The target is an N-acetyltransferase from Streptomyces.

Target sequence: MTEIRDDRPHGRIEAYEDGRGVGHISYFVLDGDPSALVAVHTVVEPAHEGKGVASSLVREFYAMAVRDGLAVVPLCPYAAKWAERHPDEAPAAPPELVQAAKAQLASDPRTW

Starting antibody Fv, with each chain numbered sequentially: VH: QITLKESGPTLVKPTQTLTLTCTVSGFSLTEYIVHWIRQPPGKALEWLGVIFGSGKKYYNAAFMSRLTITKDNSKNQVVLTMNNMDPVDTATYYCARADLISGFLEYWGQGTLVTVSS VL: DIQMTQSPSSLSASVGDRVTITCKASQDIIVRVAWYQQKPGKAPKLLIYDAKNRDTGVPDRFSGSGYGTDFTFTISSLQPEDIATYFCQQVYSLPDTFGQGTKLEIK

The predicted pose of the binder on its target:
């Protein structure tokens, strides 16, 4: 049973099992119209790989963005591939938003 | 295709200033991050510094008093300047592009050997 | 700064041998390590990124593992063309730091 919690100040959405952290997505907020959450890394502990933790993280990341009125730019490879497989849950980001996300990532990589 | 190439003098006298130019092709300097790394003969790689797409810089503390990295986005050039060269600065100097997501150095220039001697 | 302590500093092995090189990070870097191969007179070539992922075109005999502070790079069956120096690098935080390298020779 996976519980997912958002830590917006640190740009992490974290997965827990039995109260123990087992994975996360590192992200940042891109200000714009619309503002966006930009997924940079998806990490799952080796012992919990293959148990749907990463899929649950990305699904909740998109769901959280919808609740907050934010777009999603899935720069990390896992989230990008997940979005391709789930177009009804993962609306494509406009190309200009993707470019802005890449430019912001290149300006301050220490947040990932 | 993505390329980086270092150019500049191969021989510098002690106390002189070294200027090396990294010319890039196949990507925009506003969207990617370029690092400078050097390797003294037979020794480990030494990270010198990085210039971000924004133009922000971060330098290795051991070199920051004499190191400057700049770029010209329109000319596809990243420039390394190192003051007060000493024979211990003899090394092969590389520029490399970091992968934007993972941070690893995916593309390297061929390197240029700079010898510092009288 | 994060220190990367690599061992051994040099290694001699026969063709077909399994070769293991380790790096230890001075702090938790999760999986944020890369492994490079450098042949004499050449720039380093990326082999493994984020601890276990082979870069495009890297032969299957090269692998990596680890999480946290302890990382291992393995060549499952050494080939003559694998003579090189191998380096780890942490990419968790700036400044980037490299292990001191392992010079691999064929005996």
């Amino acid at each position: 049973m996976t519980e997912i919690r958002d830590d917006r100040p640190h740009g992490r959405i974290e997965a827990y099992e039995d109260g123990r952290g087992v994975g996360h997505i590192s992200y940042f907020v891109l200000d714009g119209d619309p503002s966006a959450l930009v997924a940079v890394h998806t990490v799952v502990e080796p012992a919990h790989e293959g148990k749907g933790v990463a899929s649950s993280l990305v699904r909740e990341f998109y769901a959280m963005a919808v609740r907050d009125g934010l777009a999603v730019v899935p720069l990390c490879p896992y989230a990008a591939k997940w979005a391709e497989r789930h177009p009804d849950e993962a609306p494509a980001a406009p190309p200009e938003l993707v470019q802005a996300a890449k430019a912001q990532l290149a300006s301050d990589p220490r947040t990932w | 295709q993505i390329t980086l190439k270092e150019s500049g003098p191969t021989l510098v006298k002690p106390t002189q200033t070294l200027t090396l130019t990294c010319t890039v092709s196949g990507f925009s300097l506003t969207e990617y991050i370029v690092h400078w790394i050097r390797q003294p003969p037979g020794k480990a790689l030494e990270w010198l510094g990085v210039i971000f797409g924004s133009g922000k810089k971060y330098y290795n503390a051991a070199f920051m008093s004499r190191l400057t990295i700049t770029k010209d986005n329109s000319k596809n050039q990243v420039v390394l300047t190192m003051n007060n060269m000493d024979p211990v600065d003899t090394a092969t100097y590389y520029c490399a592009r970091a992968d934007l997501i993972s941070g690893f150095l995916e593309y390297w220039g061929q390197g240029t050997l700079v010898t510092v001697s009288s | 700064d994060i220190q990367m302590t690599q061992s051994p500093s040099s290694l001699s092995a026969s063709v077909g041998d399994r070769v293991t090189i380790t790096c230890k990070a001075s702090q938790d870097i999760i999986v944020r390590v890369a492994w490079y191969q450098q042949k004499p007179g050449k720039a380093p070539k990326l082999l493994i990124y984020d601890a276990k992922n082979r870069d495009t075109g890297v032969p299957d005999r090269f692998s990596g593992s680890g999480y946290g502070t302890d990382f291992t790079f393995t060549i499952s069956s050494l080939q003559p063309e694998d003579i090189a120096t191998y380096f780890c690098q942490q990419v968790y935080s700036l400044p980037d730091t490299f292990g001191q390298g392992t010079k691999l020779e064929i005996k």

All structures and outcomes here come from computation, and none has been measured in an experiment.

Q: What happens with proline in place of heavy Gly53 and methionine in place of heavy Leu100?

A: Predicted binding is greatly reduced. In the starting baseline, heavy Gly53 in CDR-H2 forms a backbone hydrogen bond with target Ala106, and heavy Leu100 in CDR-H3 rests on the target helix at Lys102, Leu105 and Ala106. Proline restricts the backbone and may disturb that bond, but the design cannot be placed reliably, and neither swap can be singled out.

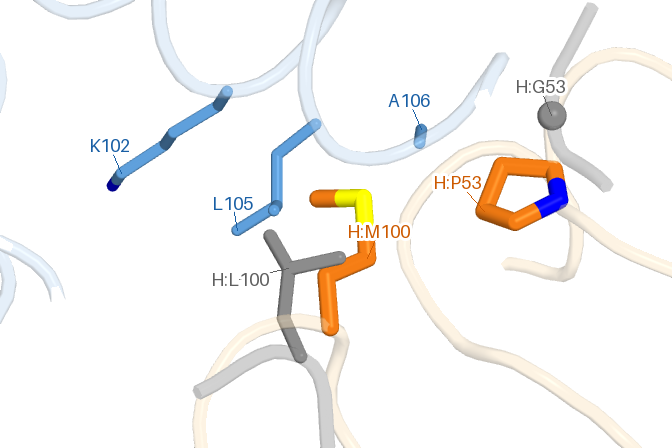
Heavy Pro53 and Met100 (orange) and the residues they replace (gray) are shown with target Lys102, Leu105 and Ala106 (blue). Each close-up shows one of several predicted models, with close polar atoms joined by dashes; a bond that most other predictions lack is treated as absent in the text.

Q: How does the design fare with phenylalanine in place of heavy Leu100 and methionine in place of heavy Ile101?

A: The pair is predicted to be strongly deleterious. Heavy Ile101 lies against target Val40 and Leu75, and its backbone hydrogen-bonds to target His41. Both replacements are hydrophobic, so shape may be the problem, though no dependable structure shows their contacts.

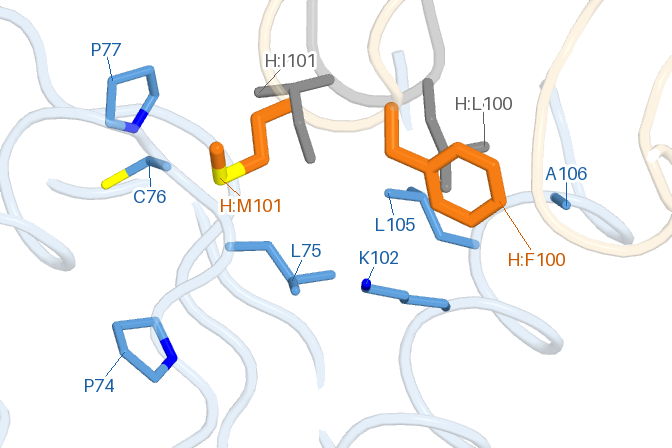
Heavy Phe100 and Met101 are shown with target Leu75, Lys102, Leu105 and Ala106.

Q: What about valine in place of heavy Leu100, on its own?

A: Predicted binding is reduced. The new arrangement is uncertain, but valine is shorter and branches closer to the backbone, so it probably fits the target helix less well than leucine.

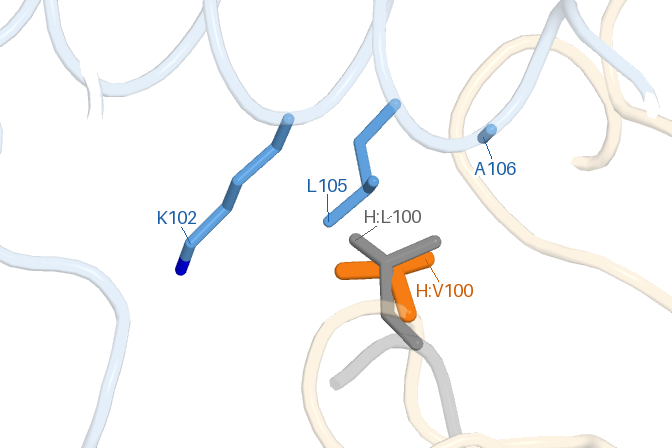
The swap to heavy Val100 appears with target Lys102, Leu105 and Ala106.

Q: What does tyrosine in place of heavy Ile101 do?

A: It sharply reduces predicted binding. No trustworthy model of the complex emerges, but the hydrophobic patch at target Val40 and Leu75 plausibly has too little room for a large ring with a polar tip.

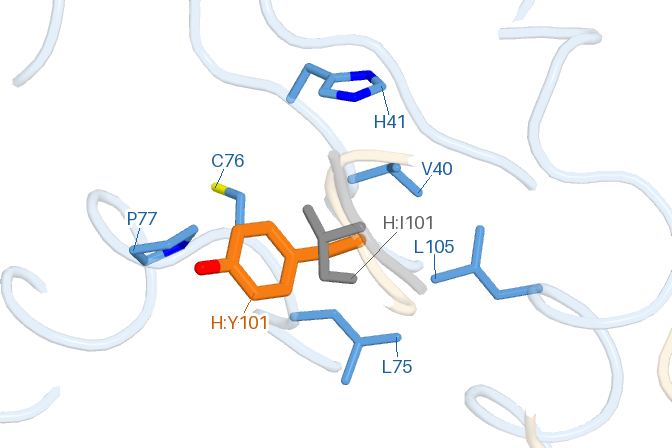
The swap to heavy Tyr101 appears with target Val40, His41 and Leu75.

Q: What follows from proline in place of heavy Ile33 and glycine in place of heavy Ser102?

A: Predicted binding is greatly reduced. Heavy Ile33 in CDR-H1 touches target Ala106, while heavy Ser102 has no lasting target contact. Either swap could change the shape of its loop, and the modelled placement is too uncertain to say which matters.

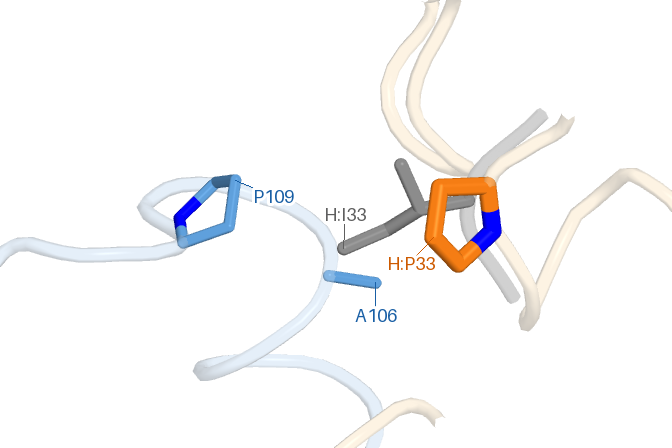
The swap to heavy Pro33 is drawn with target Ala106 and Pro109.

Q: What is the effect of arginine in place of light Ile30?

A: This swap is predicted to be deleterious. Light Ile30 in CDR-L1 only grazes target Val43, so there is little packing to lose. Repulsion from nearby target Arg12 is a possible cause, although the new side chain cannot be located with confidence.

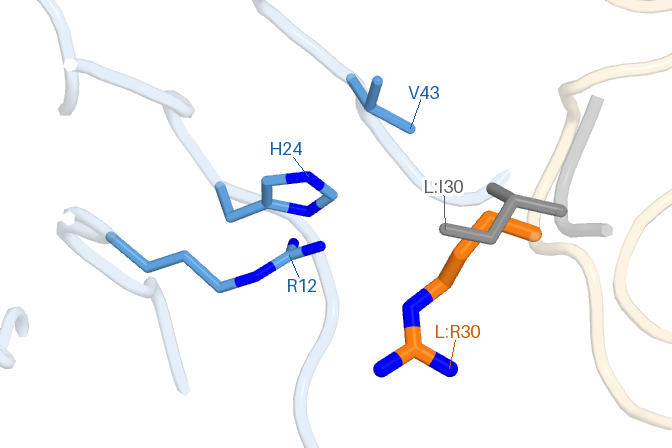
The swap to light Arg30 is drawn with target Arg12, His24 and Val43.

Q: What happens with valine in place of both heavy Phe52 and heavy Ile101?

A: Predicted binding is improved, and this design becomes the baseline. Heavy Val52 in CDR-H2 keeps the contact that phenylalanine makes with target Pro109. Heavy Val101 still meets target Val40 and Leu75, though the backbone bond to target His41 is gone. Smaller side chains may fit more comfortably, but the contacts do not explain the gain or assign it to either swap.

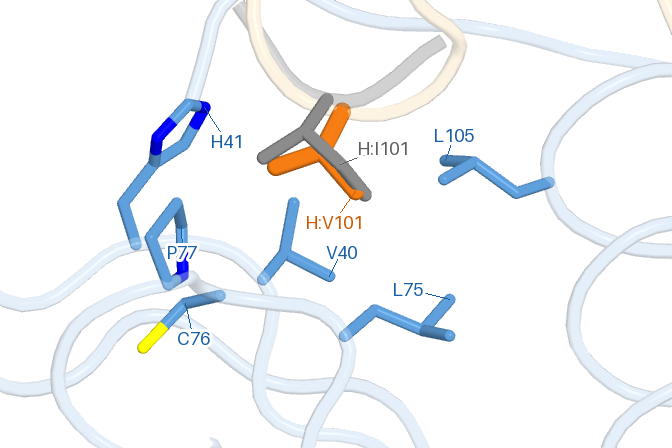
The swap to heavy Val101 appears with target Val40, His41 and Leu75.

Q: How about alanine in place of heavy Val52 and glutamate in place of light Ile30?

A: The combination is predicted to be beneficial, and both swaps join the baseline. Light Glu30 trades a glancing contact with target Val43 for a salt bridge to target Arg12. Heavy Ala52 touches target Ser107 instead of Pro109, which heavy Tyr58 now covers. Both the charge pairing and the repacking could contribute.

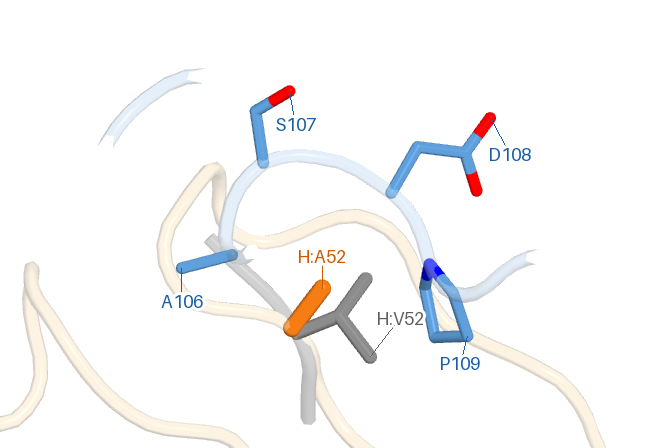
The swap to heavy Ala52 is shown with target Ala106 through Pro109.

Q: What comes of aspartate in place of light Glu30 and arginine in place of light Tyr92?

A: Predicted binding is sharply reduced. The shorter light Asp30 loses the salt bridge to target Arg12 and only brushes target His24. In CDR-L3, light Tyr92 has no stable contact, whereas arginine there brings a positive charge close to target Arg12. Lost attraction and added repulsion likely outweigh a new contact between light Arg32 and target His41.

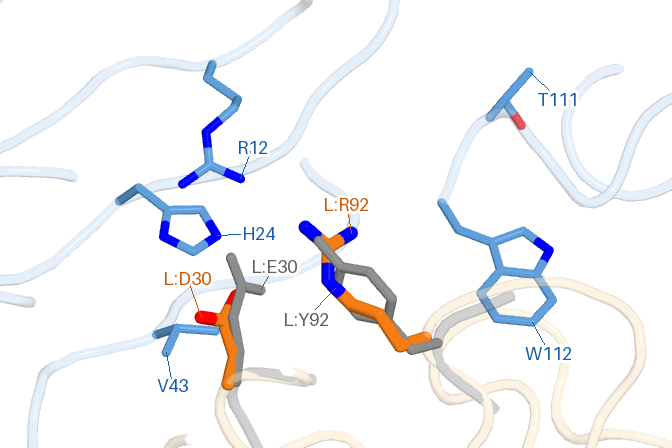
Light Asp30 and Arg92 are shown with target Arg12, His24, Val43 and Trp112.

Q: What does lysine in place of heavy Gly103 do?

A: It greatly improves predicted binding and is carried into the baseline. Glycine at this CDR-H3 position makes no consistent target contact. Lysine lies against target Trp112 and hydrogen-bonds to the backbone of target Pro109 and Trp112. It seems suited to both jobs, with a hydrocarbon stem for packing and an amino tip for carbonyl oxygens. Light Asp50 also gains packing and a hydrogen bond with target His41.

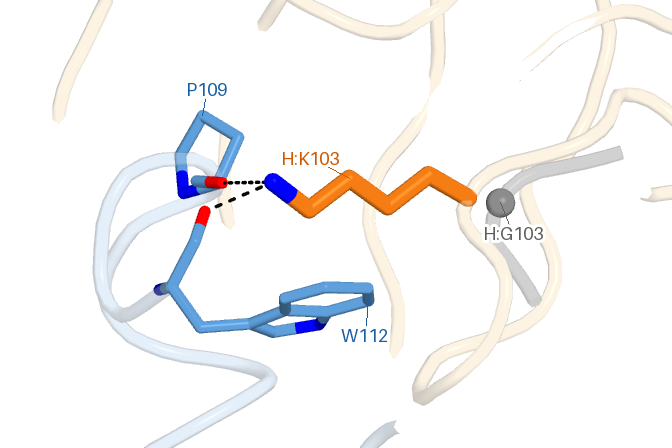
The swap to heavy Lys103 appears with target Pro109 and Trp112.

Q: How does the design respond to tyrosine in place of heavy Lys103 and phenylalanine in place of light Arg32?

A: Together they are predicted to be strongly deleterious. Heavy Tyr103 contacts target Arg110 and Trp112 and bonds to the backbone of target Thr111, but lacks lysine's hydrogen bonds. Light residue 32 shifts from target Trp112 to His41, and heavy Tyr58 loses its hold on target Asp108. The new aromatic packing apparently cannot replace the polar network.

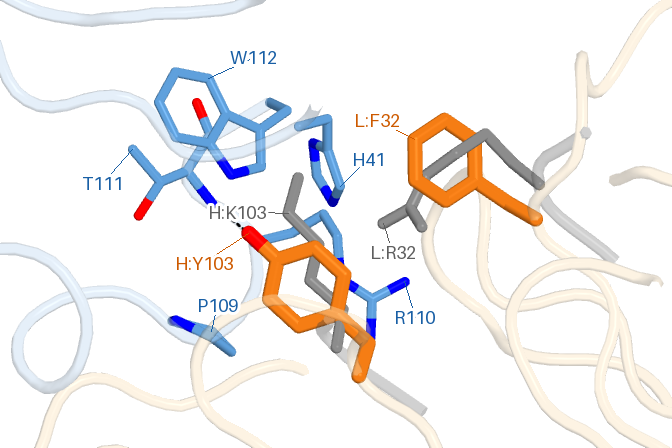
Heavy Tyr103 and light Phe32 are drawn with target His41 and Pro109 through Trp112.

Q: What about aspartate in place of heavy Ala52?

A: Predicted binding is reduced. Aspartate still touches target Ser107, and heavy Lys103 gains bonds to the target backbone. However, heavy Ser54 lets go of target Ser107, and heavy Lys56 stops packing against target Asp108. A larger, negative side chain near that acidic target residue may unsettle CDR-H2.

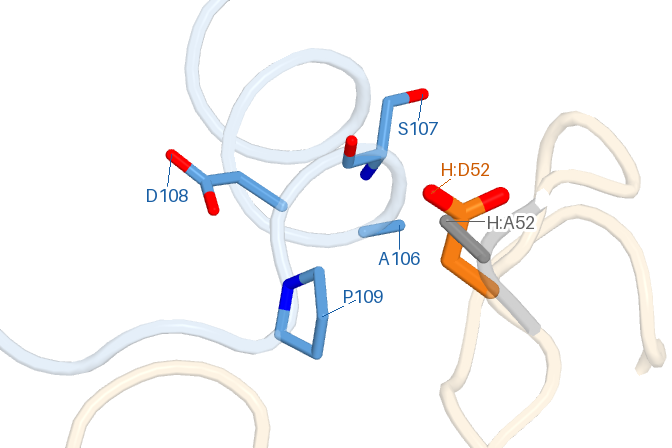
The swap to heavy Asp52 is shown with target Ala106 through Pro109.

Q: What is the effect of phenylalanine in place of light Val31?

A: A large reduction in predicted binding follows. Either residue sits against target Val43, but the interface shifts elsewhere. Heavy Val101 and Lys103 lose hydrogen bonds with target Trp112, and heavy Ala52 leaves target Ser107, while light Arg32 and Leu94 gain contacts. The bulky ring may nudge the antibody at the heavy chain's expense.

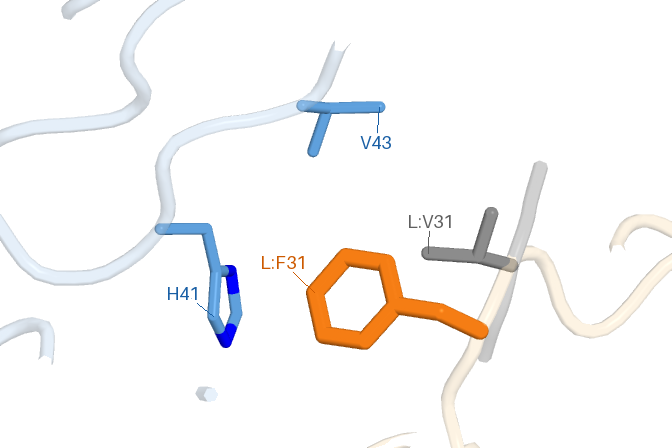
The swap to light Phe31 appears with target His41 and Val43.

Q: What happens with glycine in place of heavy Lys103 and threonine in place of light Glu30?

A: Predicted binding is greatly reduced. Glycine gives up lysine's contacts with target Pro109 and Trp112, and the backbone bond from heavy Val101 to target Trp112 also goes. Light Thr30 merely skims target His24 and Val43, with no salt bridge to target Arg12. The earlier single swap at heavy position 103 suggests that losing lysine is costly, while threonine's share is unknown.

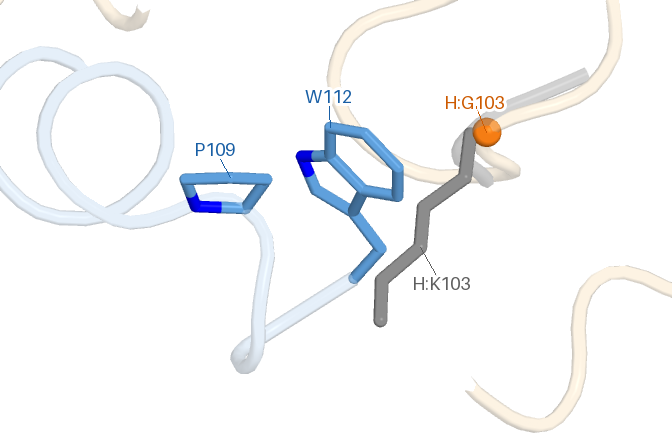
The swap to heavy Gly103 is drawn with target Pro109 and Trp112.

Q: How about methionine in place of heavy Ser54 and tyrosine in place of light Leu94?

A: This design is predicted to be strongly deleterious. Heavy Met54 stays against target Ser107 but loses serine's hydrogen bond to its backbone. Light Tyr94 presses on target Pro109 and Arg110, which leucine hardly reaches. Meanwhile heavy Lys56 and Tyr58 lose packing with target Asp108, and heavy Val101 loses its bond to target Trp112. Added bulk at either site may displace these contacts.

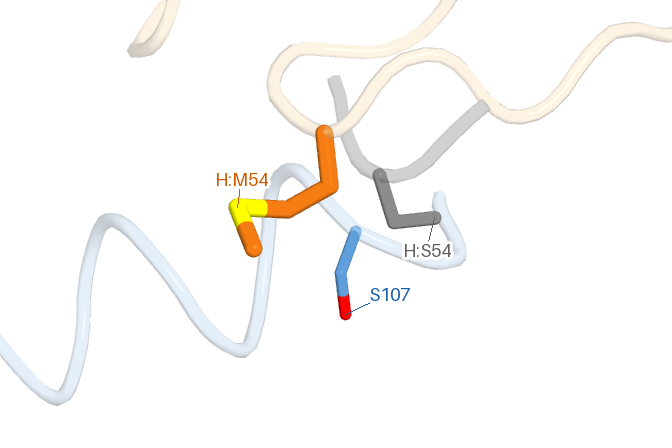
The swap to heavy Met54 is shown with target Ser107.

Q: What follows from asparagine in place of heavy Tyr58 and valine in place of light Leu94?

A: The pair reduces predicted binding. Heavy Tyr58 spans target Asp108, Pro109 and Arg110 and hydrogen-bonds to the aspartate, whereas asparagine reaches only the proline. The salt bridge from heavy Lys56 to target Asp108 also disappears. Light Val94 meets target Arg110 more firmly than leucine does, seemingly without making up the difference.

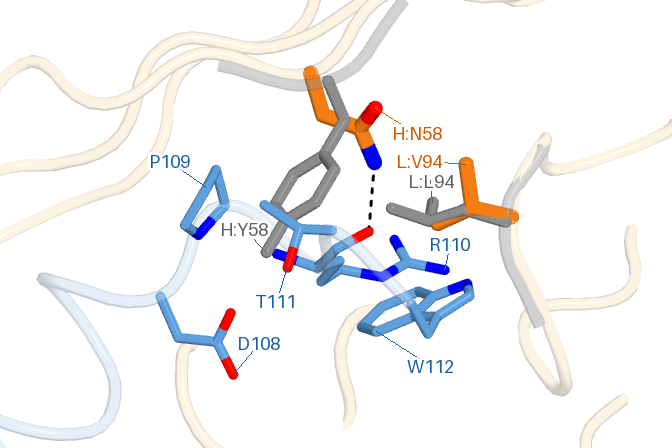
Heavy Asn58 and light Val94 appear with target Asp108 through Trp112.

Q: What does lysine in place of heavy Ser54 do?

A: Predicted binding is essentially unchanged, and the baseline keeps serine. Lysine makes only faint contact with target Ser107, giving up serine's packing and hydrogen bond. That bond may be worth little, or lysine may compensate in a way the contacts do not show.

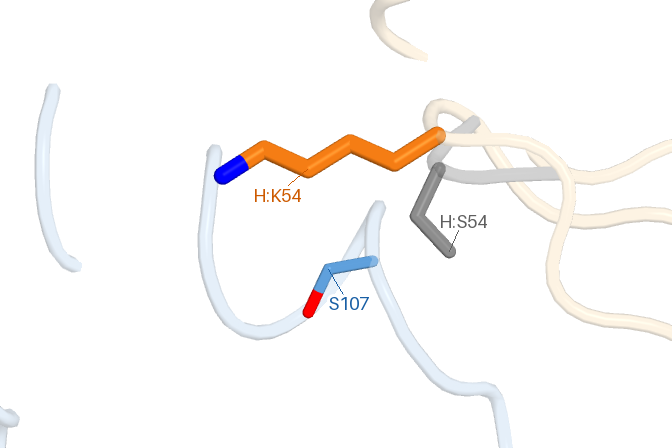
The swap to heavy Lys54 is drawn with target Ser107.

Q: What comes of asparagine in place of both heavy Ala52 and heavy Ser54?

A: These swaps are predicted to be deleterious together. Both residues still touch target Ser107, and the hydrogen bond to its backbone passes from heavy position 54 to 52. Heavy Lys56 and Tyr58, however, lose packing against target Asp108, and the tyrosine loses its hydrogen bond there. As with aspartate, a residue larger than alanine at heavy position 52 may disturb its neighbours.

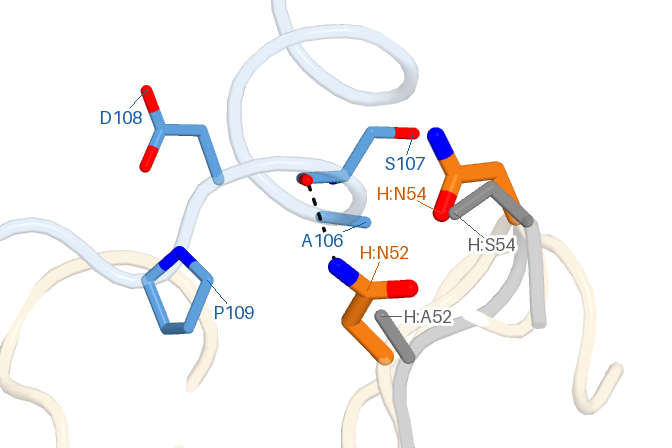
Heavy Asn52 and Asn54 are shown with target Ala106 through Pro109.

The best design overall carries heavy Ala52, Val101 and Lys103 together with light Glu30. Its predicted binding is greatly improved over the start, and its interface is modelled with confidence.

Final sequence: VH: QITLKESGPTLVKPTQTLTLTCTVSGFSLTEYIVHWIRQPPGKALEWLGVIAGSGKKYYNAAFMSRLTITKDNSKNQVVLTMNNMDPVDTATYYCARADLVSKFLEYWGQGTLVTVSS VL: DIQMTQSPSSLSASVGDRVTITCKASQDIEVRVAWYQQKPGKAPKLLIYDAKNRDTGVPDRFSGSGYGTDFTFTISSLQPEDIATYFCQQVYSLPDTFGQGTKLEIK

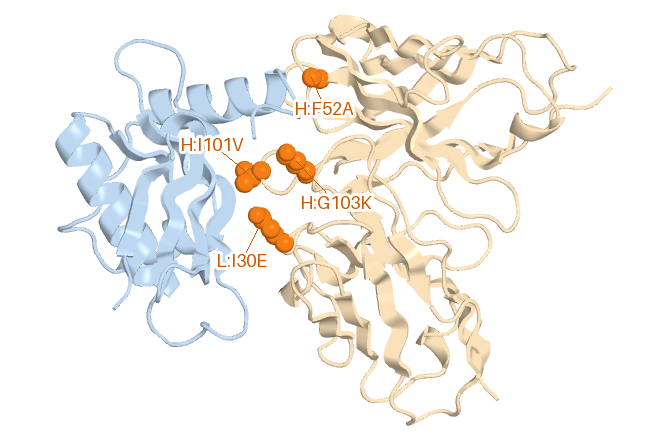
The whole final complex shows the target in pale blue and the antibody in pale orange, with side chains that differ from the start as orange spheres.

The predictions favor a binder that grips the target from Leu105 to Trp112. The clearest single gain is lysine at heavy position 103, which combines packing against target Trp112 with hydrogen bonds to the target backbone. Leucine at heavy position 100 suits the target helix, and a compact hydrophobic residue such as valine at heavy position 101 suits target Val40 and Leu75.

In CDR-H2, they favor a small, uncharged residue at heavy position 52, with heavy Lys56 and Tyr58 engaging target Asp108. Heavy position 54 accepts lysine about as well as serine. On the light chain, they favor glutamate at position 30, long enough to reach target Arg12, and valine at position 31 against target Val43. Several of these preferences rest on paired swaps and are therefore less certain.

The predictions argue against positive charge near target Arg12, aspartate at heavy position 52, and aromatic rings at heavy position 101 or light position 31. More tentatively, they disfavor proline at heavy positions 33 and 53. A swap can keep its own contact and still reduce predicted binding, so it is worth checking what the rest of the interface loses.